# Shaping a minibinder for a Haladaptatus DUF7344 protein

A phenylalanine projects from a helix of the DUF7344 domain-containing protein of Haladaptatus sp. W1, with nonpolar and charged neighbours close by. That protein, possibly just one domain of it, was the target for an 84-residue minibinder.

Target sequence: MTGRQTRESTIELAGRRDTTLSATMLFDVLASPHRRFILTHMSPENEITVDELARRLVIWETDRMVTDTVDENSHRIRTKLVHVHLPKLADKGLIDYDREQGTVVLRETEALDAIEQFLELTDHL

Starting binder: PSLRELLRRAEEAISEAERAPPEERRRKGRIASRAFLEANEDLWDRMHPVDESGDDEEERRELEVQLAEILRLAARVKKIRAAL

Structure prediction before any mutation:
């Protein structure tokens, strides 16, 4: 029983062959400002902890915060990173997320290059 | 106007710029770029709440189609801008 063909929009990068990304993947990656931040503000191939990433996201999300407020909001953001954002990006092959160590590495891939070009074209870097 | 209508207007303006004679290219290219940016801003404003809520599958699917359309239009606008 089975395989229904599902209509899926596929996007080619500016004339590059064999680099196609599904619309579902692009939504899962691009719809969240936090996922966009992770992809555009981390140094590729460098390791960061989930706790430090959460702290950077809180600071970026707001203009200024007192120190205690940053720590409280970092826990909220860390929870979403662990349960939502990092699994989504890892499932797409864009990061390596080590749940036991609490570490993240952004991987430099053709998909990441394509996503960065899309962000630039749509003015969302 | 709805995002669907903004996208239709952007597609039309982009098509006009792509077939414009040389003396019209700068003017029609600017019109296309502005129409694209308007649709683009509306799309991105809609995606974030839908991603956060997680539970409107019909709206999410429509936004996925519209995201794909925006990215195809963006590539065409890039070519138009480079030719100016």
């Amino acid at each position: 029983m089975t395989g229904r063909q599902t209509r899926e929009s596929t996007i080619e990068l500016a004339g590059r062959r064999d680099t196609t990304l599904s619309a579902t993947m692009l939504f899962d990656v691009l719809a969240s400002p936090h996922r966009r931040f992770i992809l555009t503000h981390m140094s590729p191939e460098n390791e960061i902890t989930v706790d430090e990433l959460a702290r950077r996201l809180v600071i970026w999300e707001t203009d200024r915060m007192v120190t205690d407020t940053v720590d409280e909001n970092s826990h909220r953001i860390r929870t979403k990173l662990v349960h939502v954002h990092l699994p989504k990006l890892a499932d797409k092959g864009l990061i390596d997320y080590d749940r036991e160590q609490g570490t993240v590495v952004l991987r430099e891939t053709e998909a990441l290059d394509a996503i960065e070009q899309f962000l630039e074209l749509t003015d969302h870097l | 106007p709805s995002l669907r209508e903004l996208l239709r207007r952007a597609e039309e303006a982009i098509s006009e710029a792509e077939r414009a004679p040389p003396e019209e290219r700068r003017r029609k290219g600017r019109i296309a770029s502005r129409a694209f940016l308007e649709a683009n801003e509306d799309l991105w404003d809609r995606m974030h709440p839908v991603d956060e809520s997680g539970d409107d599958e019909e709206e999410r699917r429509e936004l996925e189609v519209q995201l794909a359309e925006i990215l195809r239009l963006a590539a065409r606008v890039k070519k138009i801008r480079a030719a100016l």

The ring was the target's Phe27, and the binder's second and third helices initially surrounded it with Met47, Val50, Asp51, Arg60, Leu63, Glu64 and Leu67. A script chose swaps in the binder, and each variant was built on the running best and compared with it. All structures and binding outcomes here were predicted by computer, not measured.

## 1. Position 67

Swapping leucine 67 to phenylalanine decreased predicted affinity. On the third helix, leucine had touched the target's Leu26 and Phe27, whereas the new ring reached only Leu26. The binder's Asp51, Glu64 and Ala68 also lost contacts, suggesting that the bulkier side chain disturbed the fit around it.

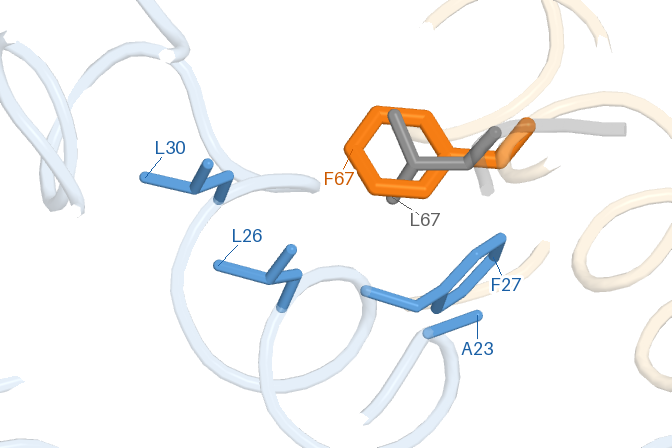
Leucine 67 (gray) to phenylalanine (orange), with the target's Ala23, Leu26, Phe27 and Leu30 in blue. The close-ups each come from a single predicted structure, whose polar contacts are dashed; the text goes by what most predictions agree on, which may be fewer bonds.

## 2. Positions 40, 44 and 47

This variant changed asparagine 40 to tyrosine, tryptophan 44 to glutamine and methionine 47 to serine, all on the second helix. Predicted affinity decreased sharply, and the binder could not be placed reliably. Asn40 had hydrogen-bonded to the target's Thr122 backbone, Trp44 had nestled among target residues including Leu30, Arg36 and Leu119, and Met47 had covered Phe27 and Ala31. Lost nonpolar bulk was a plausible cause, though no swap was tested alone.

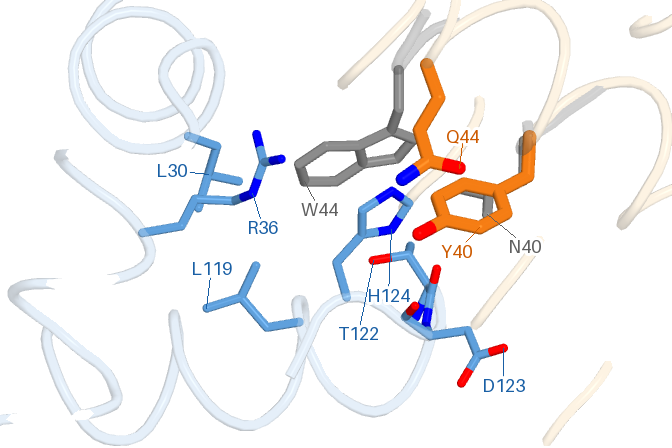
Tryptophan 44 to glutamine and asparagine 40 to tyrosine, overlaid on the earlier pose near the target's Leu30, Arg36 and Thr122.

## 3. Position 64

Changing glutamate 64 to aspartate brought a large decrease in predicted affinity. Glu64, on the third helix, had lain against the target's Ala23, Thr24 and Phe27 and hydrogen-bonded to Thr24. Aspartate kept the charge but was one carbon shorter, so reach may have mattered. No dependable structure emerged to confirm this.

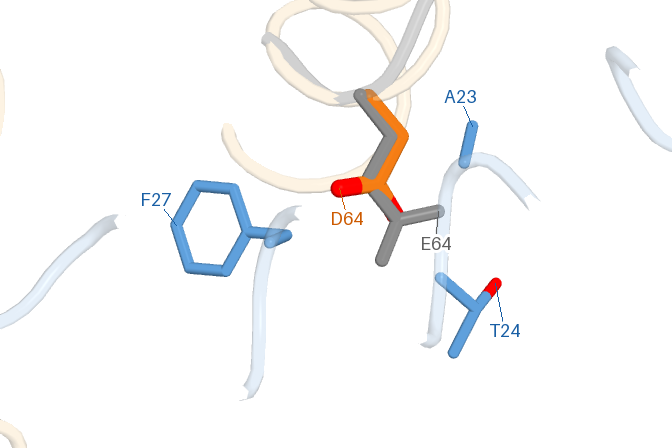
Glutamate 64 to aspartate, overlaid on the earlier pose beside the target's Ala23, Thr24 and Phe27.

## 4. Position 52

The swap of glutamate 52 to leucine left predicted affinity about the same, and it was not kept. This second-helix position gave up its salt bridge to the target's Lys80, and the binder's Asp51 lost one to Lys88. Either those bridges contributed little, or a new contact between the binder's Leu67 and the target's Leu30 compensated.

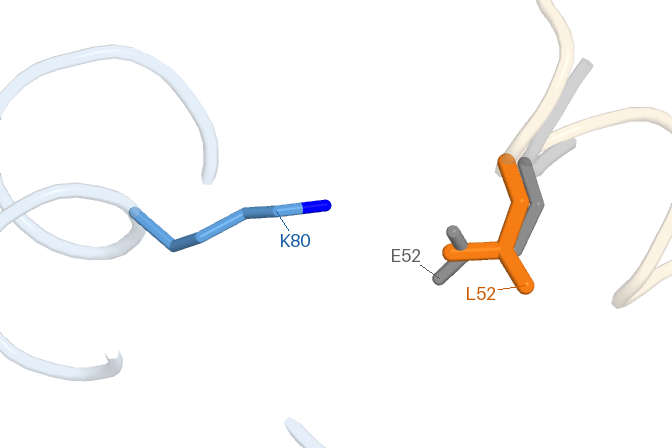
Glutamate 52 to leucine, with the target's Lys80.

## 5. Positions 40, 63 and 67

With asparagine 40 to lysine, leucine 63 to tyrosine and leucine 67 to alanine, predicted affinity decreased steeply. Both leucines had rested on the target's Phe27, and Leu67 on Leu26 too. Alanine may have left a hollow while tyrosine crowded the ring, and lysine may have upset the hydrogen bond to the target's Thr122. The modelled complex was too uncertain to tell.

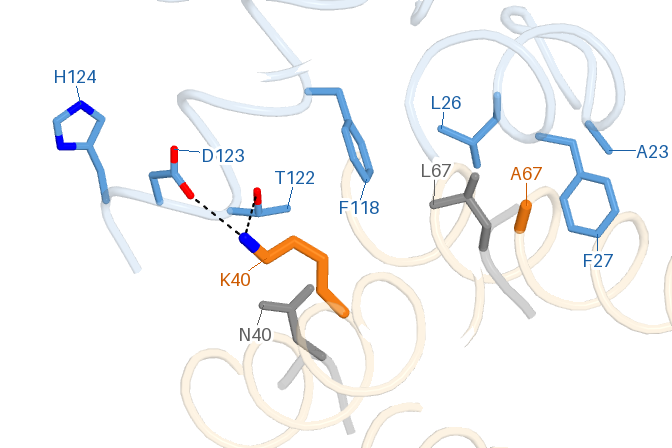
Leucine 67 to alanine and asparagine 40 to lysine, with the target's Leu26, Phe27 and Thr122.

## 6. Positions 50, 68 and 71

Valine 50 to phenylalanine, alanine 68 to isoleucine and leucine 71 to glutamate together decreased predicted affinity. Phe50 still met the target's Phe27, and Ile68 reached Ala23 as well as Ile11. Glu71 lost the target's Ile11 and lay against Phe118 and Leu121. Carboxylates are costly to pull out of water, so this oily setting may explain the decline.

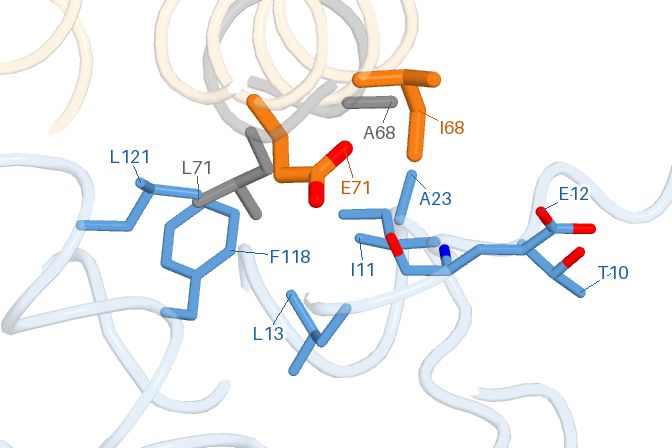
Leucine 71 to glutamate and alanine 68 to isoleucine, with the target's Ile11, Ala23, Phe118 and Leu121.

## 7. Position 52

After the swap of glutamate 52 to tyrosine, predicted affinity decreased greatly. Tyrosine only grazed the target's Lys80, and the bridge from the binder's Asp51 to Lys88 disappeared. Leucine had lost the same salt bridges without penalty, so those losses did not explain this result.

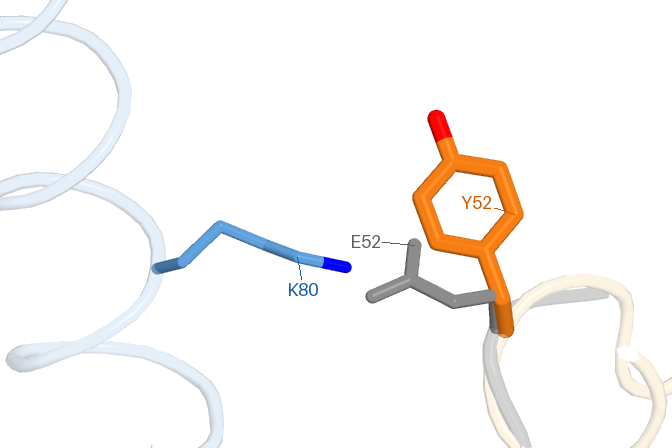
Glutamate 52 to tyrosine, with the target's Lys80.

## 8. Positions 64, 67 and 70

Next came glutamate 64 to aspartate, leucine 67 to isoleucine and isoleucine 70 to valine. Predicted affinity decreased sharply, leaving no trustworthy bound arrangement. Asp64 had done as much alone and may have sufficed here. That obscured any effect of reshaping Leu67 against the target's Leu26 and Phe27, or of trimming Ile70, which had hardly reached Thr122.

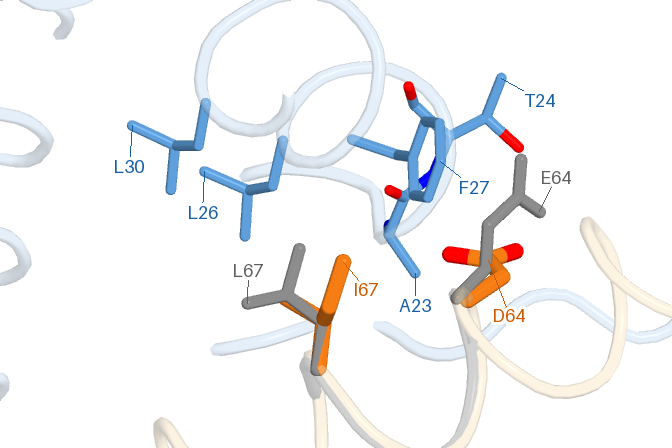
Glutamate 64 to aspartate and leucine 67 to isoleucine, overlaid on the earlier pose near the target's Thr24, Leu26 and Phe27.

## 9. Positions 36, 60 and 70

Combining phenylalanine 36 to isoleucine, arginine 60 to threonine and isoleucine 70 to threonine produced a large decrease in predicted affinity, with the binder's placement unresolved. Its Phe36 and Ile70 had only skimmed the target, while Arg60, on the third helix, had leaned on the target's Phe27 and paired with Asp28. Losing arginine was one likely cause, although the other swaps might have loosened the binder's own fold.

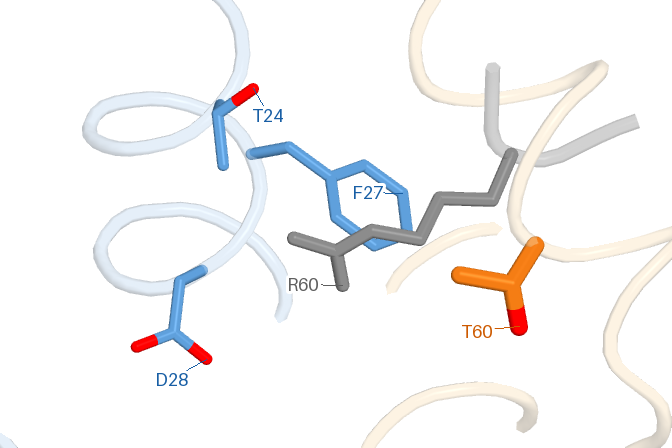
Arginine 60 to threonine, with the target's Thr24, Phe27 and Asp28.

## 10. Positions 61, 72 and 74

The third helix received arginine 61 to glutamate, arginine 72 to threonine and alanine 74 to asparagine. Predicted affinity decreased steeply. Neither arginine had held a lasting target contact, Glu61 merely brushed the target's Gln5, and Asn74 touched Leu121 as alanine had. The contacts offered little explanation, though a more negative charge or a less stable helix could have contributed.

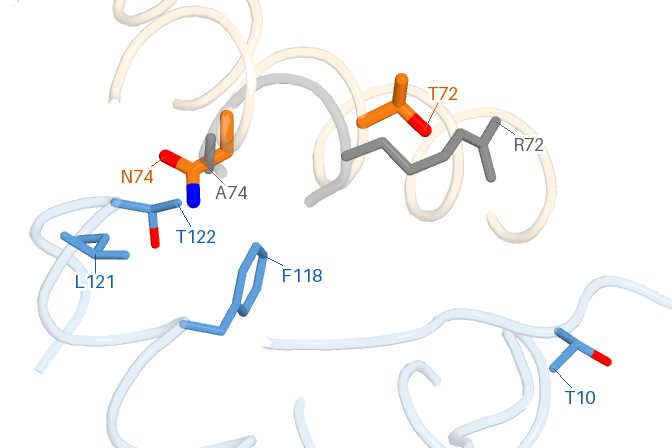
Alanine 74 to asparagine and arginine 72 to threonine, with the target's Thr10, Phe118 and Leu121.

## 11. Position 41

Swapping glutamate 41 to arginine increased predicted affinity, and this variant replaced the starting design as the running best. Neither side chain at this second-helix position contacted the target consistently, so the effect was probably indirect, perhaps electrostatic. Elsewhere, the binder's Met47 took over from Trp44 in touching the target's Leu30, and Arg60 gained a hydrogen bond to the target's Thr24 backbone.

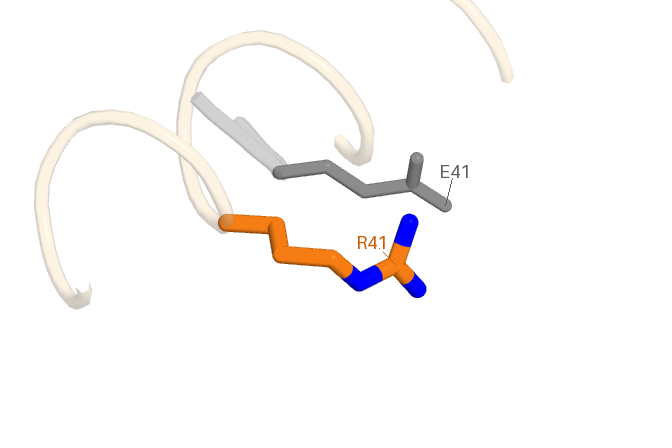
Glutamate 41 to arginine, with no target residue near enough to draw.

## 12. Position 71

Changing leucine 71 to phenylalanine decreased predicted affinity relative to the Arg41 design. The ring kept leucine's contacts with the target's Ile11 and Phe118 and added Leu26. Other contacts shifted both ways: the binder's Trp44 regained the target's Leu30, while Met47 lost it and Leu37 left Thr122. These exchanges gave no clear reason for the decline.

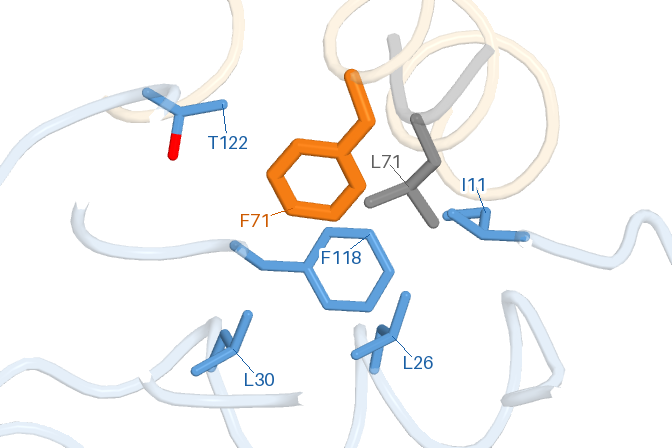
Leucine 71 to phenylalanine, with the target's Ile11, Leu26 and Phe118.

## 13. Positions 44, 68 and 71

This variant joined tryptophan 44 to phenylalanine, alanine 68 to isoleucine and leucine 71 to phenylalanine. Predicted affinity increased, and all three swaps entered the running best alongside Arg41.

Phe44 held on to the target's Arg36 and Phe118 but let go of Leu119 and Thr122. Where Ala68 had scarcely reached the target's Ser9, Ile68 settled against Ser9, Ile11 and Ala23. Phe71 added the target's Leu26 and Leu30 to Ile11 and Phe118. The binder's Arg41 also gained a hydrogen bond to the target's Leu125 backbone, while those to Thr24 vanished.

Since Phe71 alone had lowered predicted affinity, its value may have depended on its partners, or they may have outweighed it. No single swap could take the credit.

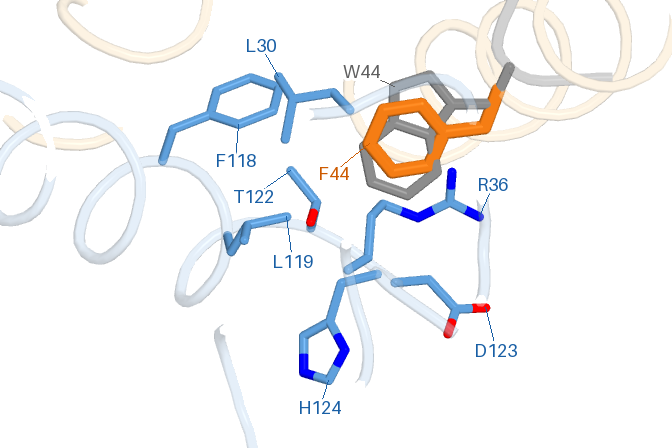
Tryptophan 44 to phenylalanine, with the target's Leu30, Arg36, Phe118 and Leu119.

## 14. Positions 44, 52 and 64

With phenylalanine 44 to isoleucine, glutamate 52 to aspartate and glutamate 64 to asparagine, predicted affinity decreased greatly. Ile44 traded the target's Arg36 and Phe118 for Leu30, Asp52 lost the bridge to Lys80, and Asn64 kept Ala23 but missed Phe27. The result fitted a need for length at position 64, though the lost ring at 44 could also have mattered.

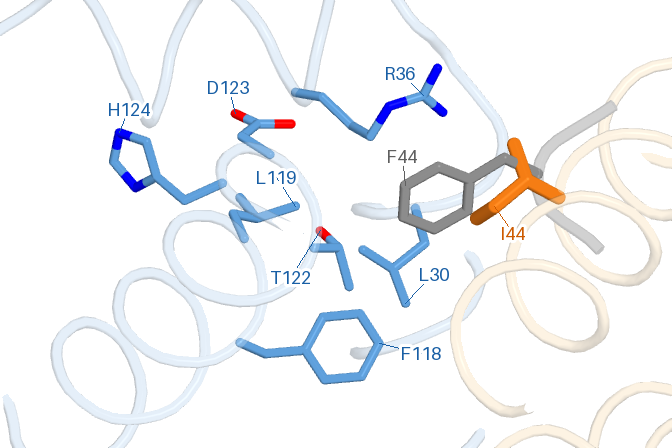
Phenylalanine 44 to isoleucine, with the target's Leu30, Arg36 and Phe118.

## 15. Positions 40, 48 and 78

Asparagine 40 to leucine, histidine 48 to aspartate and lysine 78 to arginine left predicted affinity essentially level, so the running best stood. Leu40 reached beyond the target's Thr122 to Phe118 and Leu125, and Asp48 stayed against Pro33. Arg78 replaced a hydrogen bond to the target's Gln117 with packing against Gln117 and Leu121. Losses elsewhere, including the binder's Arg41 hydrogen bond, may have offset the gains.

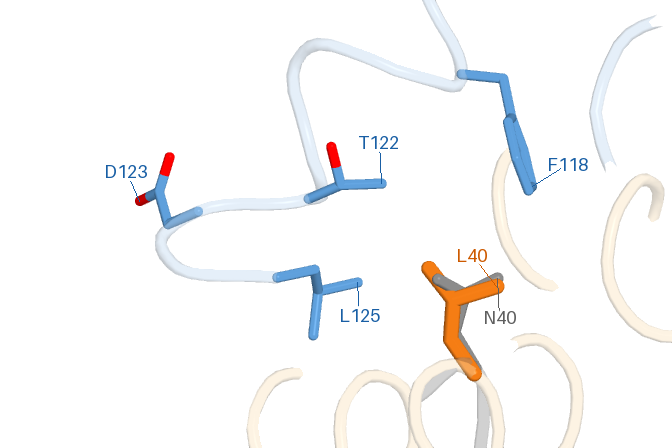
Asparagine 40 to leucine, with the target's Phe118, Thr122 and Leu125.

## 16. Position 70

The swap of isoleucine 70 to leucine made no appreciable difference to predicted affinity and was not carried forward. Both side chains lay against the target's Phe118, and their matching size and oiliness probably made them interchangeable.

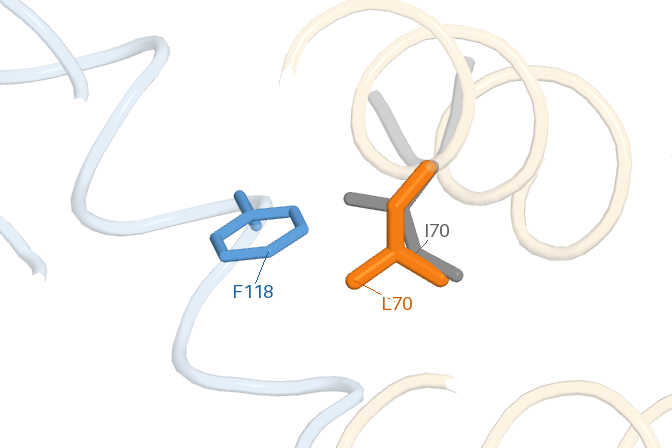
Isoleucine 70 to leucine, with the target's Phe118.

## 17. Position 60

Changing arginine 60 to tyrosine decreased predicted affinity. Tyrosine preserved the contact with the target's Phe27 but, being neutral, could not form the salt bridge to Asp28. The binder's Asn40, Arg41 and Asp51 lost contacts too. The comparison suggested that arginine's charge mattered in addition to its packing.

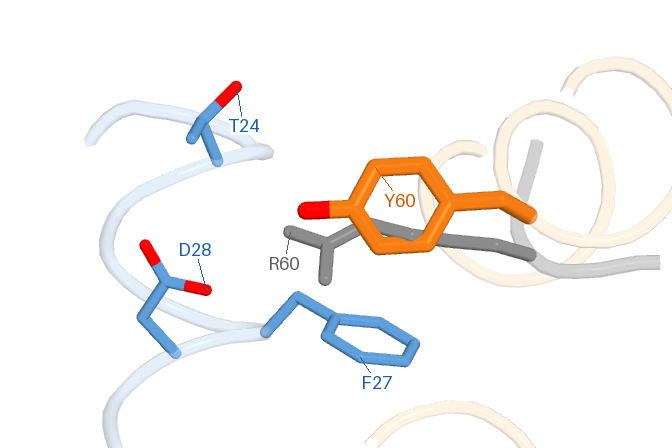
Arginine 60 to tyrosine, with the target's Thr24, Phe27 and Asp28.

## 18. Positions 48, 60 and 74

Histidine 48 to phenylalanine, arginine 60 to glutamate and alanine 74 to valine together caused a large decrease in predicted affinity. Phe48 moved from the target's Pro33 to Leu30 and Ala31, and Val74 added Gln117 and Leu121 to Phe118. Glu60, however, lost hold of the target's Phe27 and Asp28. Reversing the charge near that aspartate was a likely contributor, in keeping with the other swaps at 60.

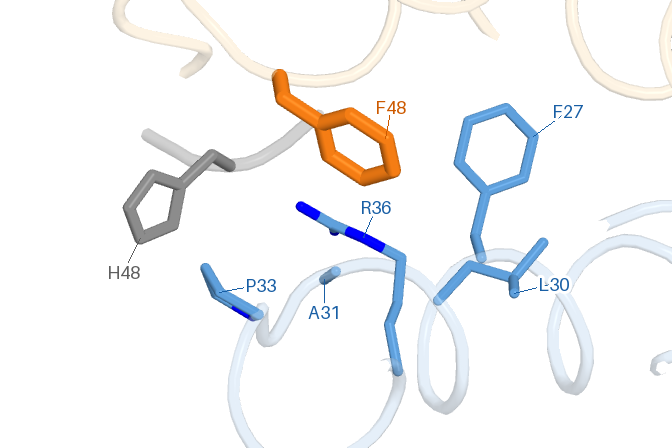
Histidine 48 to phenylalanine, with the target's Leu30, Ala31 and Pro33.

## 19. Position 81

After the swap of arginine 81 to leucine, predicted affinity held roughly steady, and the running best kept its arginine. Arg81, near the end of the third helix, had rested on the target's Leu121, which leucine only brushed. That contact seemed to count for little.

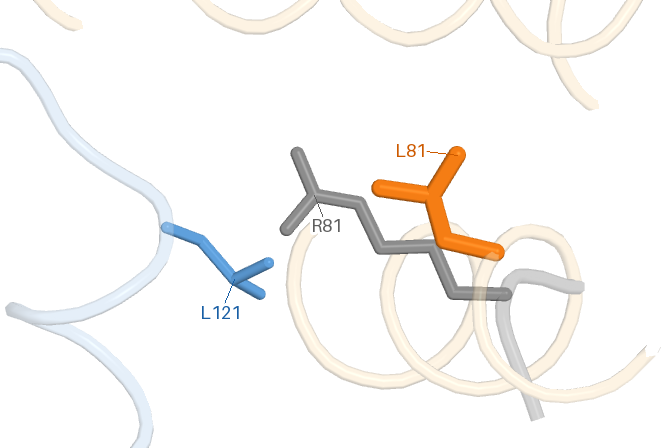
Arginine 81 to leucine, with the target's Leu121.

## What this target wants from a binder

The overall best was variant 13, with predicted affinity far above the start and a confidently modelled interface. It carried glutamate 41 to arginine, tryptophan 44 to phenylalanine, alanine 68 to isoleucine and leucine 71 to phenylalanine.

Final binder: PSLRELLRRAEEAISEAERAPPEERRRKGRIASRAFLEANRDLFDRMHPVDESGDDEEERRELEVQLIEIFRLAARVKKIRAAL

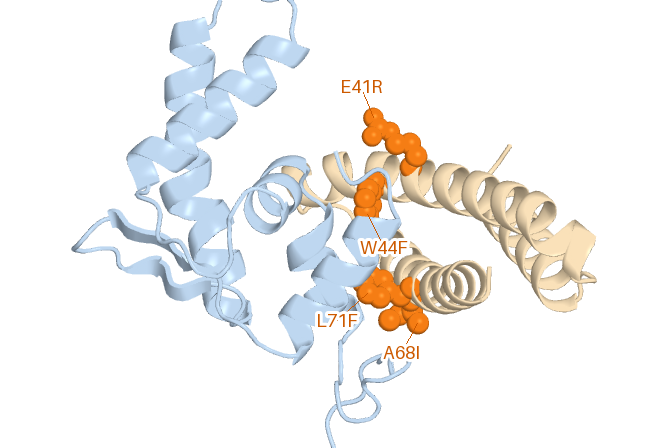
The final complex, with the target pale blue, the binder pale orange and side chains that differ from the start as orange spheres.

The predictions favored close nonpolar packing around the target's Phe27, supplied by the binder's Met47, Val50, Leu63 and Leu67, with leucine preferred over phenylalanine at 67. Beside these, they favored long charged side chains: arginine at 60 to pair with the target's Asp28, and glutamate at 64 to span Ala23 and Phe27. The binder's Asp51 bridged to the target's Arg35 and Lys88 but was never varied.

Around the target's Ile11 and Phe118, the predictions favored the binder's Phe44, Ile68 and Phe71 as a set. They also preferred arginine to glutamate at 41. Binder positions 70 and 81 accepted leucine, as did 52, which did not tolerate tyrosine.

The clearest things to avoid were shortening Glu64 and replacing Arg60. On the weaker evidence of combined swaps, the predictions also disfavored losing the ring at 44, shrinking 47 or 67, and placing an acid at 71.